# Recognition of Ribonuclease E by a Helical Minibinder

The target, from gammaproteobacterial ribonuclease E: SNAQREVRLPSGGSIVIDPTEALTSIDINSARATKGGDIEETALNTNLEAADEIARQLRLRDLGGLVVIDFIDMTPVRHQREVENRLREAVRVDRARVQIGRISRFGLLEMSRQR

The starting minibinder, 75 residues long: DKEELKFFKKIAEKILKNVESAKDIKEEEKDYLDLIKKLLSQILSRDSDDNIEELKYAIREAIKNYIKYEKLKAQ

The predicted pose of the binder on its target:
């Protein structure tokens, strides 16, 4: 397969997708040089972009099974809910059956995709 | 929090099931499998989420090493 392991995000961050037999692991990296702005707003923005791209990549690559997403840590619960909601909206167009859990207090989210 | 521990155990069990079925294991793969099984044992043997940073570390390291093992196996 020629699928790229690392996919760039619009604001300069990236997601890293590692499919395995047991699960698919997705890591999220923020842009390298963030101006001395709000760290929480940078994390939220990157995670929202990642939610869109993750949904797209799961569909494009037709990845199934358990998916574990390691979102950038966010302290406000409302930000965690925003990212969860964005991911739910992003997967709505997917013909597969997708079940999405909640972001754990460690930044990890579990979801599953049945082809 | 029981929900968090349940989540980690679900991931751990899925990886463990896969690695326990491994066959024709090469020398360099053994080190990864041993480490993965050790990390998963730390998660699966817990009955509380006390010291949650240990759980976070163990699951992330288990996933990292599992990915490395699978890439090595695919060669």
């Amino acid at each position: 397969s020629n699928a790229q392991r690392e996919v760039r995000l619009p604001s300069g961050g990236s997601i890293v997708i590692d499919p395995t037999e047991a699960l698919t692991s997705i890591d999220i990296n923020s842009a390298r040089a963030t101006k001395g702005g709000d760290i929480e707003e940078t994390a939220l923005n990157t995670n929202l972009e990642a939610a869109d791209e993750i949904a797209r990549q799961l569909r494009l690559r037709d990845l199934g099974g358990l998916v574990v997403i390691d979102f950038i840590d966010m302290t406000p619960v409302r930000h965690q809910r925003e990212v969860e909601n964005r991911l739910r909206e992003a997967v709505r167009v997917d013909r597969a059956r997708v079940q999405i859990g909640r972001i754990s207090r460690f930044g990890l989210l579990e979801m599953s995709r049945q082809r | 929090d029981k929900e968090e521990l349940k989540f980690f155990k679900k991931i751990a069990e899925k990886i463990l099931k896969n690695v326990e079925s491994a066959k024709d294991i090469k020398e360099e793969e053994k080190d990864y499998l041993d480490l993965i099984k050790k990390l998963l044992s730390q998660i699966l043997s817990r009955d509380s989420d006390d010291n949650i940073e240990e759980l976070k570390y163990a699951i992330r390291e288990a996933i990292k090493n599992y990915i490395k093992y699978e890439k090595l196996k695919a060669q």

The target site centres on strands bearing hydrophobic Leu66, Val68 and Leu108, polar Ser25, and acidic Asp18, Asp70 and Glu110. One target loop contributes Thr20 through Leu23, and another Ser104, Arg105 and Phe106. The binder meets this surface mainly with its first and third helices.

All structures and binding effects described here are computed, not measured. Each trial edits the parent sequence, meaning the best design so far, and is compared with it.

## Trial 1: Tyr66Leu

Tyr66, in the binder's third helix, rests against target Thr20 and Ala22 and hydrogen-bonds to the Ala22 backbone. Replacing it with leucine is predicted to diminish binding sharply, so tyrosine stays. The variant cannot be placed reliably on the target. Leucine is shorter and has no hydroxyl, which probably costs it the hold on this loop.

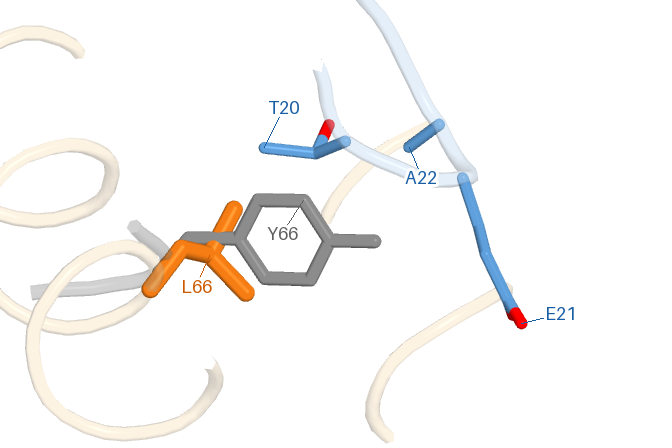
Tyr66Leu laid onto the parent's pose, with the old side chain in gray, the new one in orange, and target Thr20, Glu21 and Ala22 in blue. Throughout, dashed lines are the polar contacts of just the one model drawn; the discussion ignores those that don't recur across predictions.

## Trial 2: Arg60His

Histidine replaces binder Arg60, which forms a salt bridge with target Asp70 and a hydrogen bond to the backbone of target Phe106. The variant is expected to be a weaker binder and is set aside. No dependable arrangement emerges, but a short, mostly neutral histidine plausibly lacks the reach and charge to pair with the aspartate.

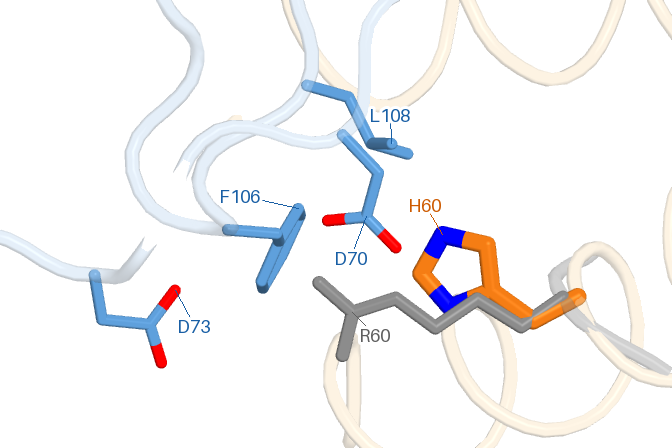
Arg60His laid onto the parent's pose, near target Asp70, Asp73, Phe106 and Leu108.

## Trial 3: Lys14Gly and Tyr66Phe

Binder Lys14, lying against target Ala22 and Leu66, becomes glycine, while Tyr66, hydrogen-bonded to the target Ala22 backbone, becomes phenylalanine. By the model, this design is far less likely to bind, and neither edit is kept. Its position on the target is uncertain. Glycine may loosen the first helix, and phenylalanine cannot make the hydrogen bond, but the two effects cannot be separated.

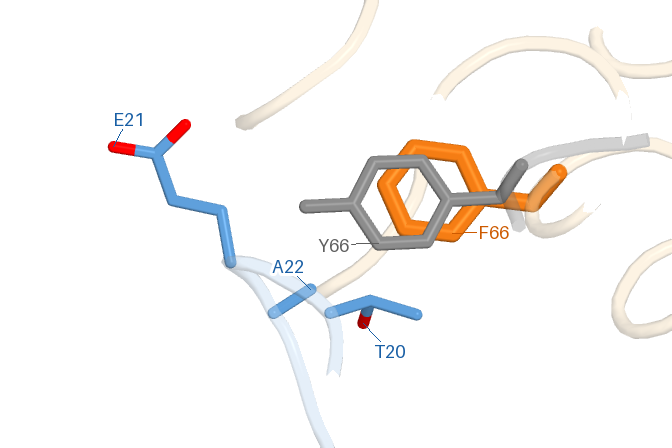
Tyr66Phe beside target Thr20, Glu21 and Ala22.

## Trial 4: Lys56Gln

Binder Lys56, in the third helix, pairs with target Asp73 and leans on target Phe106. Glutamine here is predicted to boost binding, and it enters the parent sequence. It keeps the Phe106 contact without the salt bridge. Binder Phe8 also loses touch with target Leu108, and binder Asp49 with target Arg105. These losses do not explain the gain, though a neutral amide may sit more comfortably beside the aromatic ring.

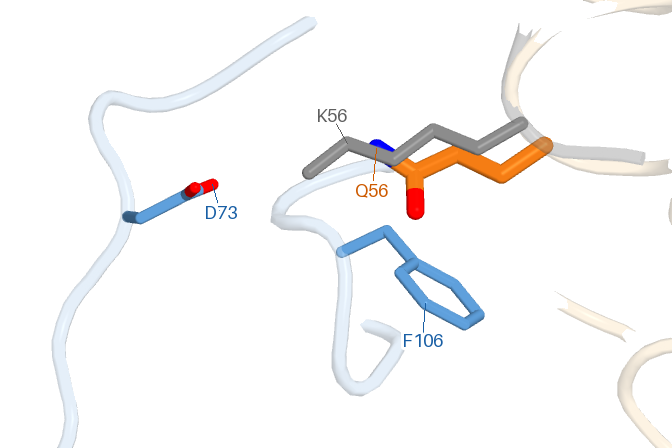
Lys56Gln with target Asp73 and Phe106.

## Trial 5: Lys14Tyr

Tyrosine takes the place of Lys14, which now touches target Leu66 from the first helix. A weaker binder is expected, so lysine remains. The ring meets the same leucine and finds no further partner, suggesting that the added bulk offers little here.

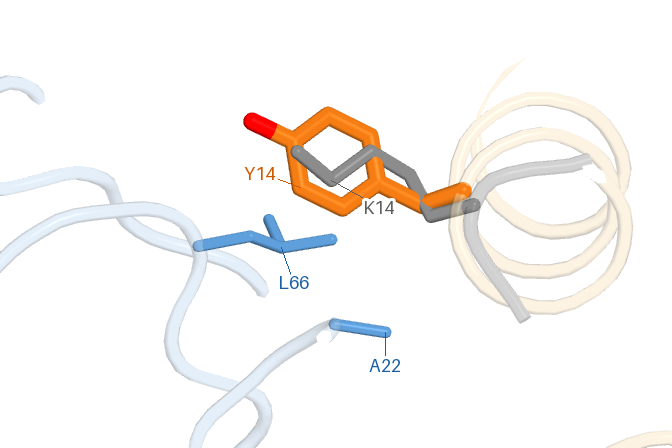
Lys14Tyr next to target Ala22 and Leu66.

## Trial 6: Ile67Glu

Binder Ile67, a third-helix residue lying against target Asp18, becomes glutamate. The edit is predicted to diminish binding greatly and is dropped. The model settles on no reliable complex. Repulsion between the new carboxylate and the target aspartate is a likely cause.

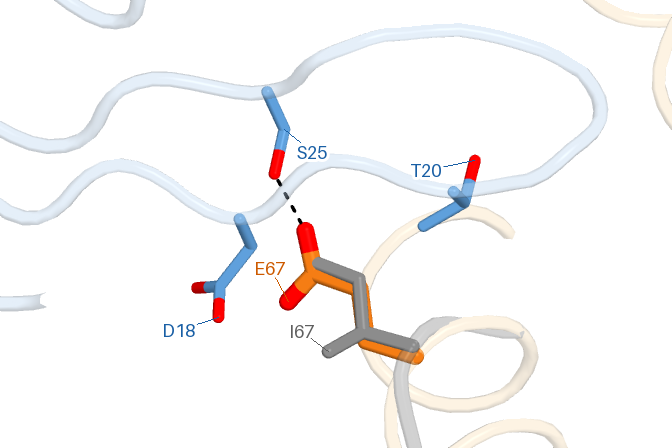
Ile67Glu with target Asp18, Thr20 and Ser25.

## Trial 7: Glu70Met

Binder Glu70, late in the third helix, contacts target Thr20 and Glu21 and hydrogen-bonds to the Glu21 backbone. With methionine there, the model finds the design less likely to bind, and glutamate is retained. Methionine touches only Thr20. New links from binder Asn18 to target Glu21 and from binder Arg60 to target Asp73 apparently fail to make up for the lost backbone bond.

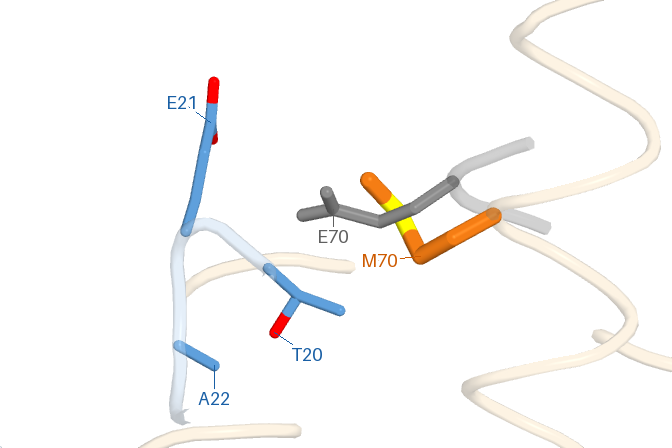
Glu70Met alongside target Thr20, Glu21 and Ala22.

## Trial 8: Arg60Lys

Lysine replaces binder Arg60, the partner of target Asp70 and the target Phe106 backbone. This variant is expected to be a stronger binder and becomes the parent sequence. Lys60 preserves the salt bridge and lies against target Leu108, while binder Gln56 takes over the hydrogen bond to Phe106. Set beside the histidine result, this suggests that the position needs a positive charge on a long side chain.

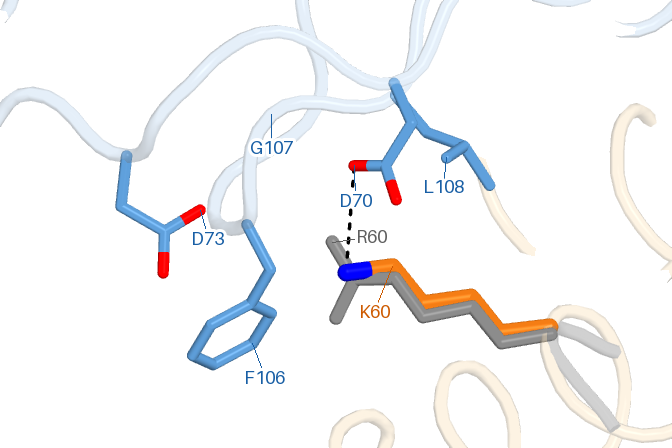
Arg60Lys among target Asp70, Asp73, Phe106, Gly107 and Leu108.

## Trial 9: Ile67His and Glu70Asn

Binder Ile67, next to target Asp18, changes to histidine, and binder Glu70, which holds target Thr20 and Glu21, changes to asparagine. Together they are predicted to diminish binding severely, and both are discarded. The binder's placement is unresolved. Asparagine may be too short to reach the loop backbone, or histidine may fit poorly against the strand.

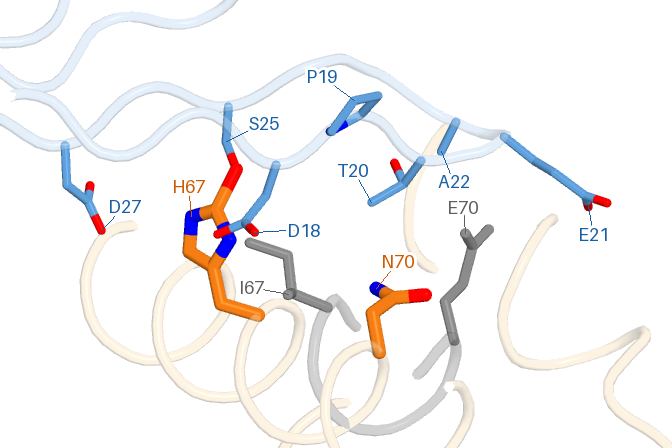
Ile67His and Glu70Asn with target Asp18 through Ala22, Ser25 and Asp27.

## Trial 10: Ile63His and Lys71Tyr

Histidine replaces binder Ile63, which only grazes target Ser25 and Val68. Tyrosine replaces binder Lys71, which pairs with target Asp18 close to the like charge of target Arg5. A much weaker binder is expected, and the parent sequence stands. No trustworthy structure is available to show why. A polar ring facing valine and the loss of a salt bridge are both possible causes.

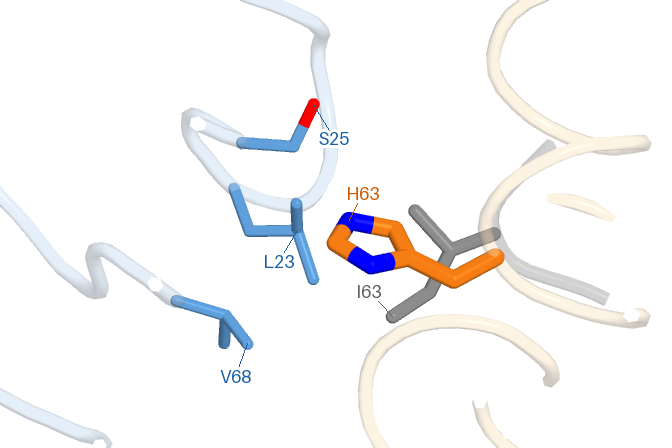
Ile63His near target Leu23, Ser25 and Val68.

## Trial 11: Glu70Lys

This edit reverses the charge of binder Glu70, which sits against target Thr20 and Glu21 and bonds to the latter's backbone. The modelled design is far less likely to bind and is not kept. Lysine still touches Thr20 and forms a salt bridge with Glu21, but the backbone bond disappears and the binder shifts, drawing its Phe7 away from target Leu108, Leu109 and Glu110. The backbone bond seems to position the binder in a way that the new charge pair cannot.

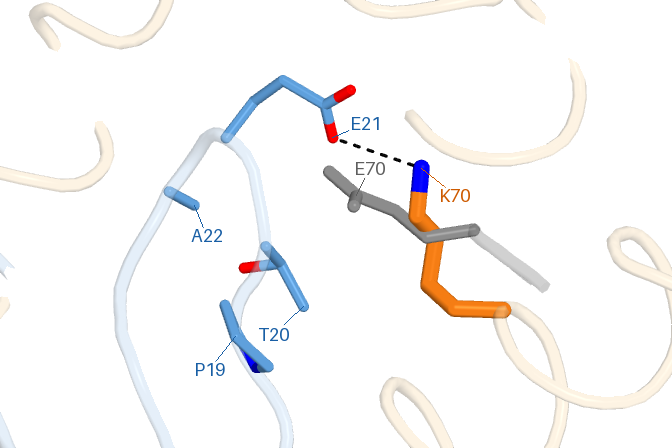
Glu70Lys beside target Pro19, Thr20, Glu21 and Ala22.

## Trial 12: Asn18Asp

Binder Asn18, in the first helix, makes only glancing contact with target Glu21 and Ala22. Changing it to aspartate is predicted to diminish binding, so asparagine stays. The new acid lies against target Glu21, where like charges probably repel. Farther away, binder Gln56 loses its hydrogen bond to the target Phe106 backbone.

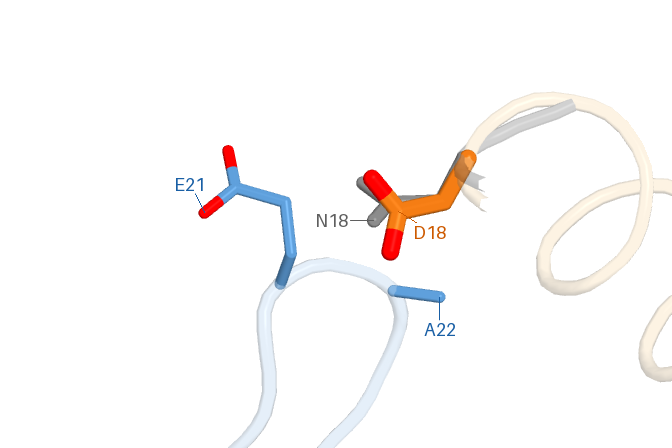
Binder Asn18Asp with target Glu21 and Ala22.

## Trial 13: Gln56Lys

Lysine returns in place of binder Gln56, which now touches target Phe106 and hydrogen-bonds to its backbone and to target Ser104. The reversion is expected to give a weaker binder, and glutamine is kept. Lysine regains the salt bridge to target Asp73 but makes neither hydrogen bond, and binder Lys60 leaves target Leu108. As in trial 4, the amide appears to suit this loop better than the charge.

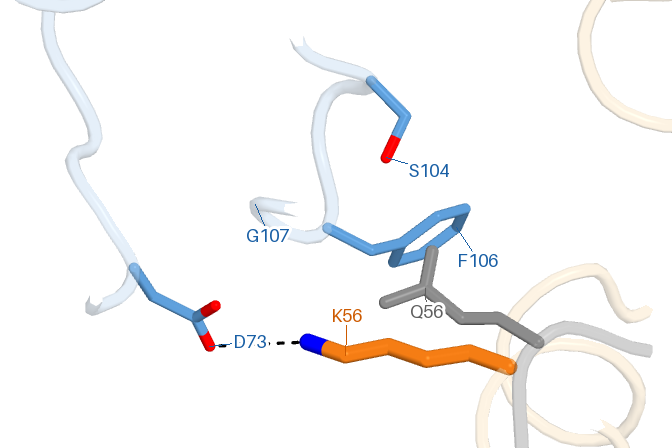
Gln56Lys among target Asp73, Ser104, Phe106 and Gly107.

## Trial 14: Lys10Arg and Glu70Val

Binder Lys10, salt-bridged to target Glu110, becomes arginine, and binder Glu70, on target Thr20 and Glu21, becomes valine. By the model, binding is much less likely, and neither edit goes forward. The complex is too uncertain to interpret. Valine is the likelier cause, since it cannot make the backbone hydrogen bond whereas arginine conserves a charge, but neither is tested alone.

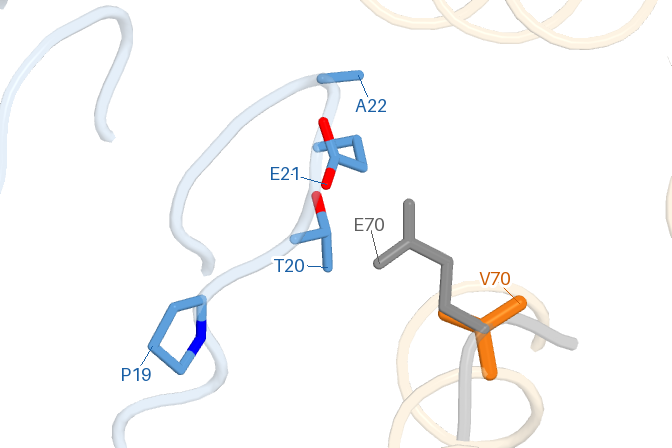
Glu70Val laid onto the parent's pose, by target Pro19, Thr20, Glu21 and Ala22.

## Trial 15: Ile67Lys

Lysine replaces binder Ile67 opposite target Asp18. The edit is predicted to diminish binding, and isoleucine remains. Lys67 forms salt bridges with target Asp18 and Asp27 and a hydrogen bond with target Ser25, but binder Lys71 loses its own bridge to Asp18. The lysines may compete for that acid, and stripping water from a new charge may cost more than its bonds return.

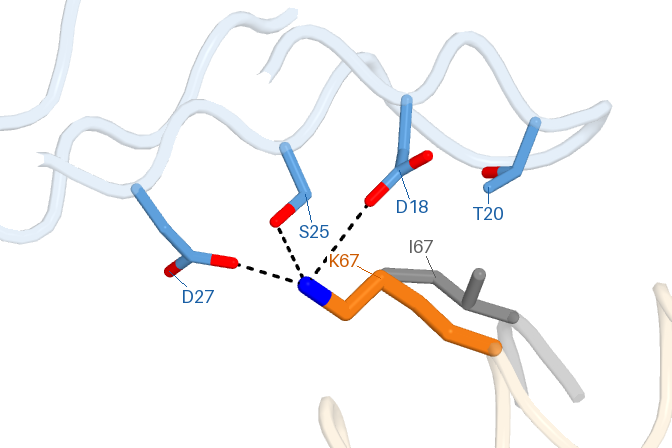
Ile67Lys with target Asp18, Thr20, Ser25 and Asp27.

## Trial 16: Phe7Met and Phe8Val

In the binder's first helix, methionine replaces Phe7, which covers target Leu108, Leu109 and Glu110, and valine replaces Phe8, which just brushes Leu108. The result is expected to be a stronger binder, and both edits join the parent sequence.

Met7 keeps only the Glu110 contact, and Val8 has no persistent partner. Binder Glu4 gains a salt bridge to target Arg105, the hydrogen bond to the target Phe106 backbone passes from binder Gln56 to Lys60, and some packing is lost elsewhere. Smaller side chains may let the helix settle better by this loop, though neither edit can be credited alone.

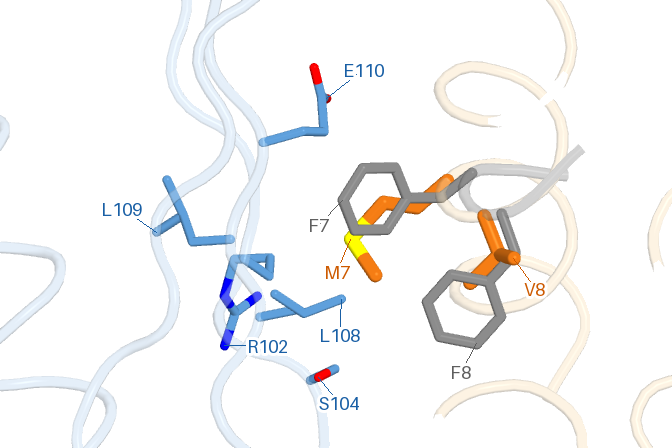
Phe7Met and Phe8Val with target Arg102, Ser104, Leu108, Leu109 and Glu110.

## Trial 17: Lys60Arg

Arginine returns in place of binder Lys60, which pairs with target Asp70, bonds to the target Phe106 backbone and touches Phe106 and Leu108. Predicted binding is essentially unchanged, and the parent sequence keeps lysine. Arginine makes both polar links without the nonpolar contacts. The earlier advantage of lysine therefore seems to depend on the surrounding sequence.

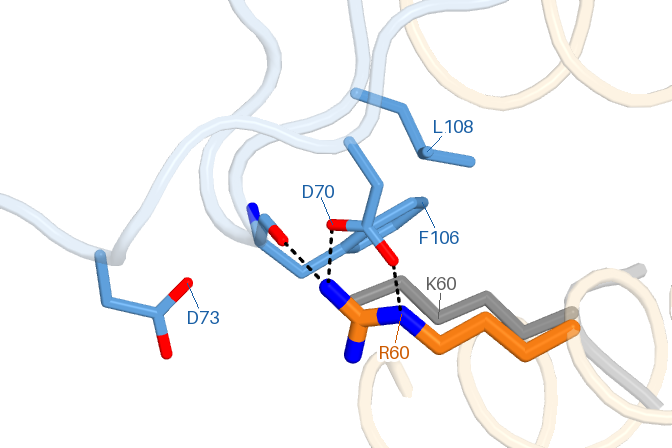
Lys60Arg near target Asp70, Asp73, Phe106 and Leu108.

## Trial 18: Asp1Arg and Ile63Glu

The binder's terminal Asp1, in faint contact with target Arg105, becomes arginine, and Ile63, lightly touching target Ser25 and Val68, becomes glutamate. The pair is predicted to diminish binding steeply and is rejected. No bound geometry can be assigned with confidence. The two arginines may repel, or glutamate may be buried beside a hydrophobic strand. Both variants that alter Ile63 fare badly, but each carries a second edit.

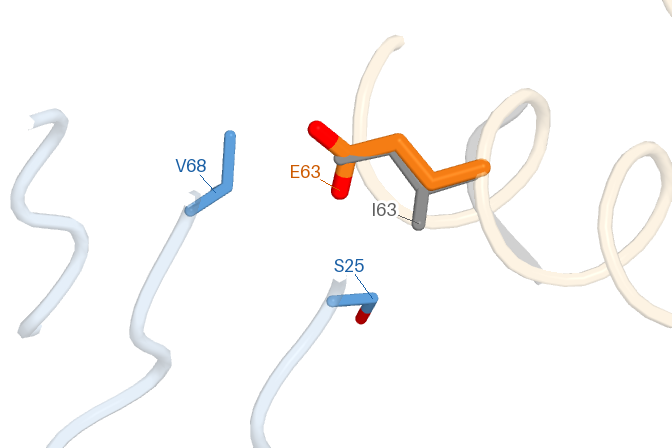
Ile63Glu laid onto the parent's pose, with target Ser25 and Val68.

## Trial 19: Glu4Asp and Lys71Arg

Aspartate replaces binder Glu4, which touches target Ser104 and engages both the backbone and the charge of target Arg105. Arginine replaces binder Lys71, paired with target Asp18 near target Arg5. By the model, this design is more likely to bind, and both edits are adopted.

Asp4 keeps the glutamate's links and also nestles against target Arg105 and Phe106, while binder Met7 reaches target Ser104. Arg71 has the same neighbours as the lysine. The shorter acid may draw the first helix closer to the loop, although a contribution from arginine cannot be excluded.

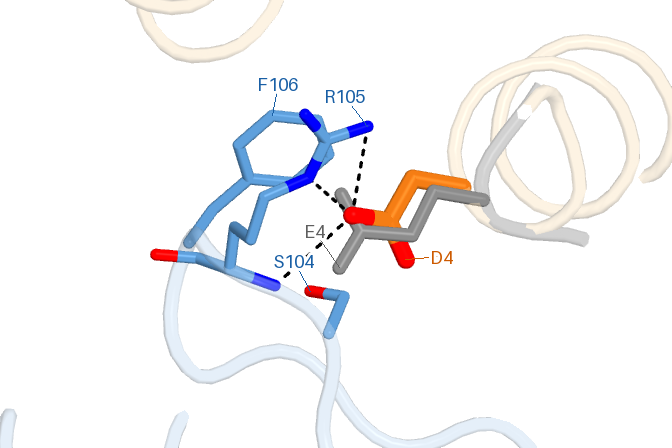
Glu4Asp beside target Ser104, Arg105 and Phe106.

## The resulting design

The best design overall has this sequence: DKEDLKMVKKIAEKILKNVESAKDIKEEEKDYLDLIKKLLSQILSRDSDDNIEELQYAIKEAIKNYIKYERLKAQ

It carries Glu4Asp, Phe7Met, Phe8Val, Lys56Gln, Arg60Lys and Lys71Arg. It is expected to be a much stronger binder than the starting design, and its interface is modelled with confidence.

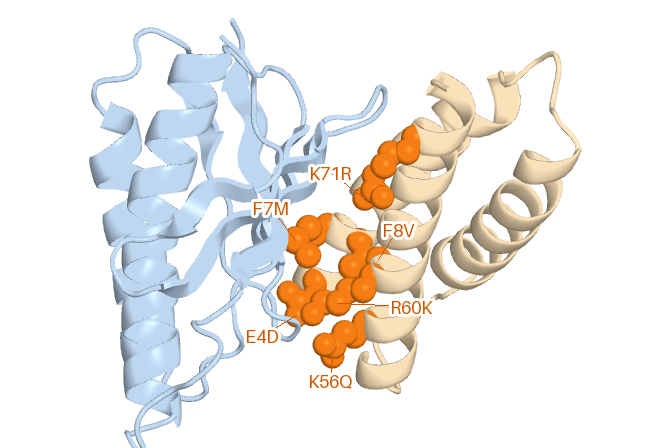
The whole final complex, with the target in pale blue, the binder in pale orange, and side chains that differ from the start as orange spheres.

## What this target wants from a binder

The predictions favor a binder that hydrogen-bonds to the backbone of both target loops. At the target's Thr20 to Ala22 stretch, they favor binder Tyr66 and Glu70, and every variant that alters either fares worse. At the target's Ser104 to Phe106 loop, they favor an acid at binder position 4 and neutral glutamine over lysine at 56. Position 60 calls for lysine or arginine, which can reach both target Asp70 and the Phe106 backbone.

Between the loops, binder Ile11, Ile15 and Ile59 cover target Val68, Leu23 and Leu108 in the model, though no trial tests them. Isoleucine is preferred to either charge at binder position 67 and, less certainly, to polar residues at 63. Methionine and valine at 7 and 8 are favored as a pair over two phenylalanines. Positive side chains at binder positions 10 and 71 complement target Glu110 and Asp18.

The predictions argue against adding acids beside target Asp18 or Glu21, placing tyrosine at binder position 14, and giving up a backbone hydrogen bond to gain a salt bridge. Lysines at binder positions 56, 67 and 70 each find an acidic partner, yet each is predicted to diminish binding, so a new charge pair must be weighed against the interactions it displaces.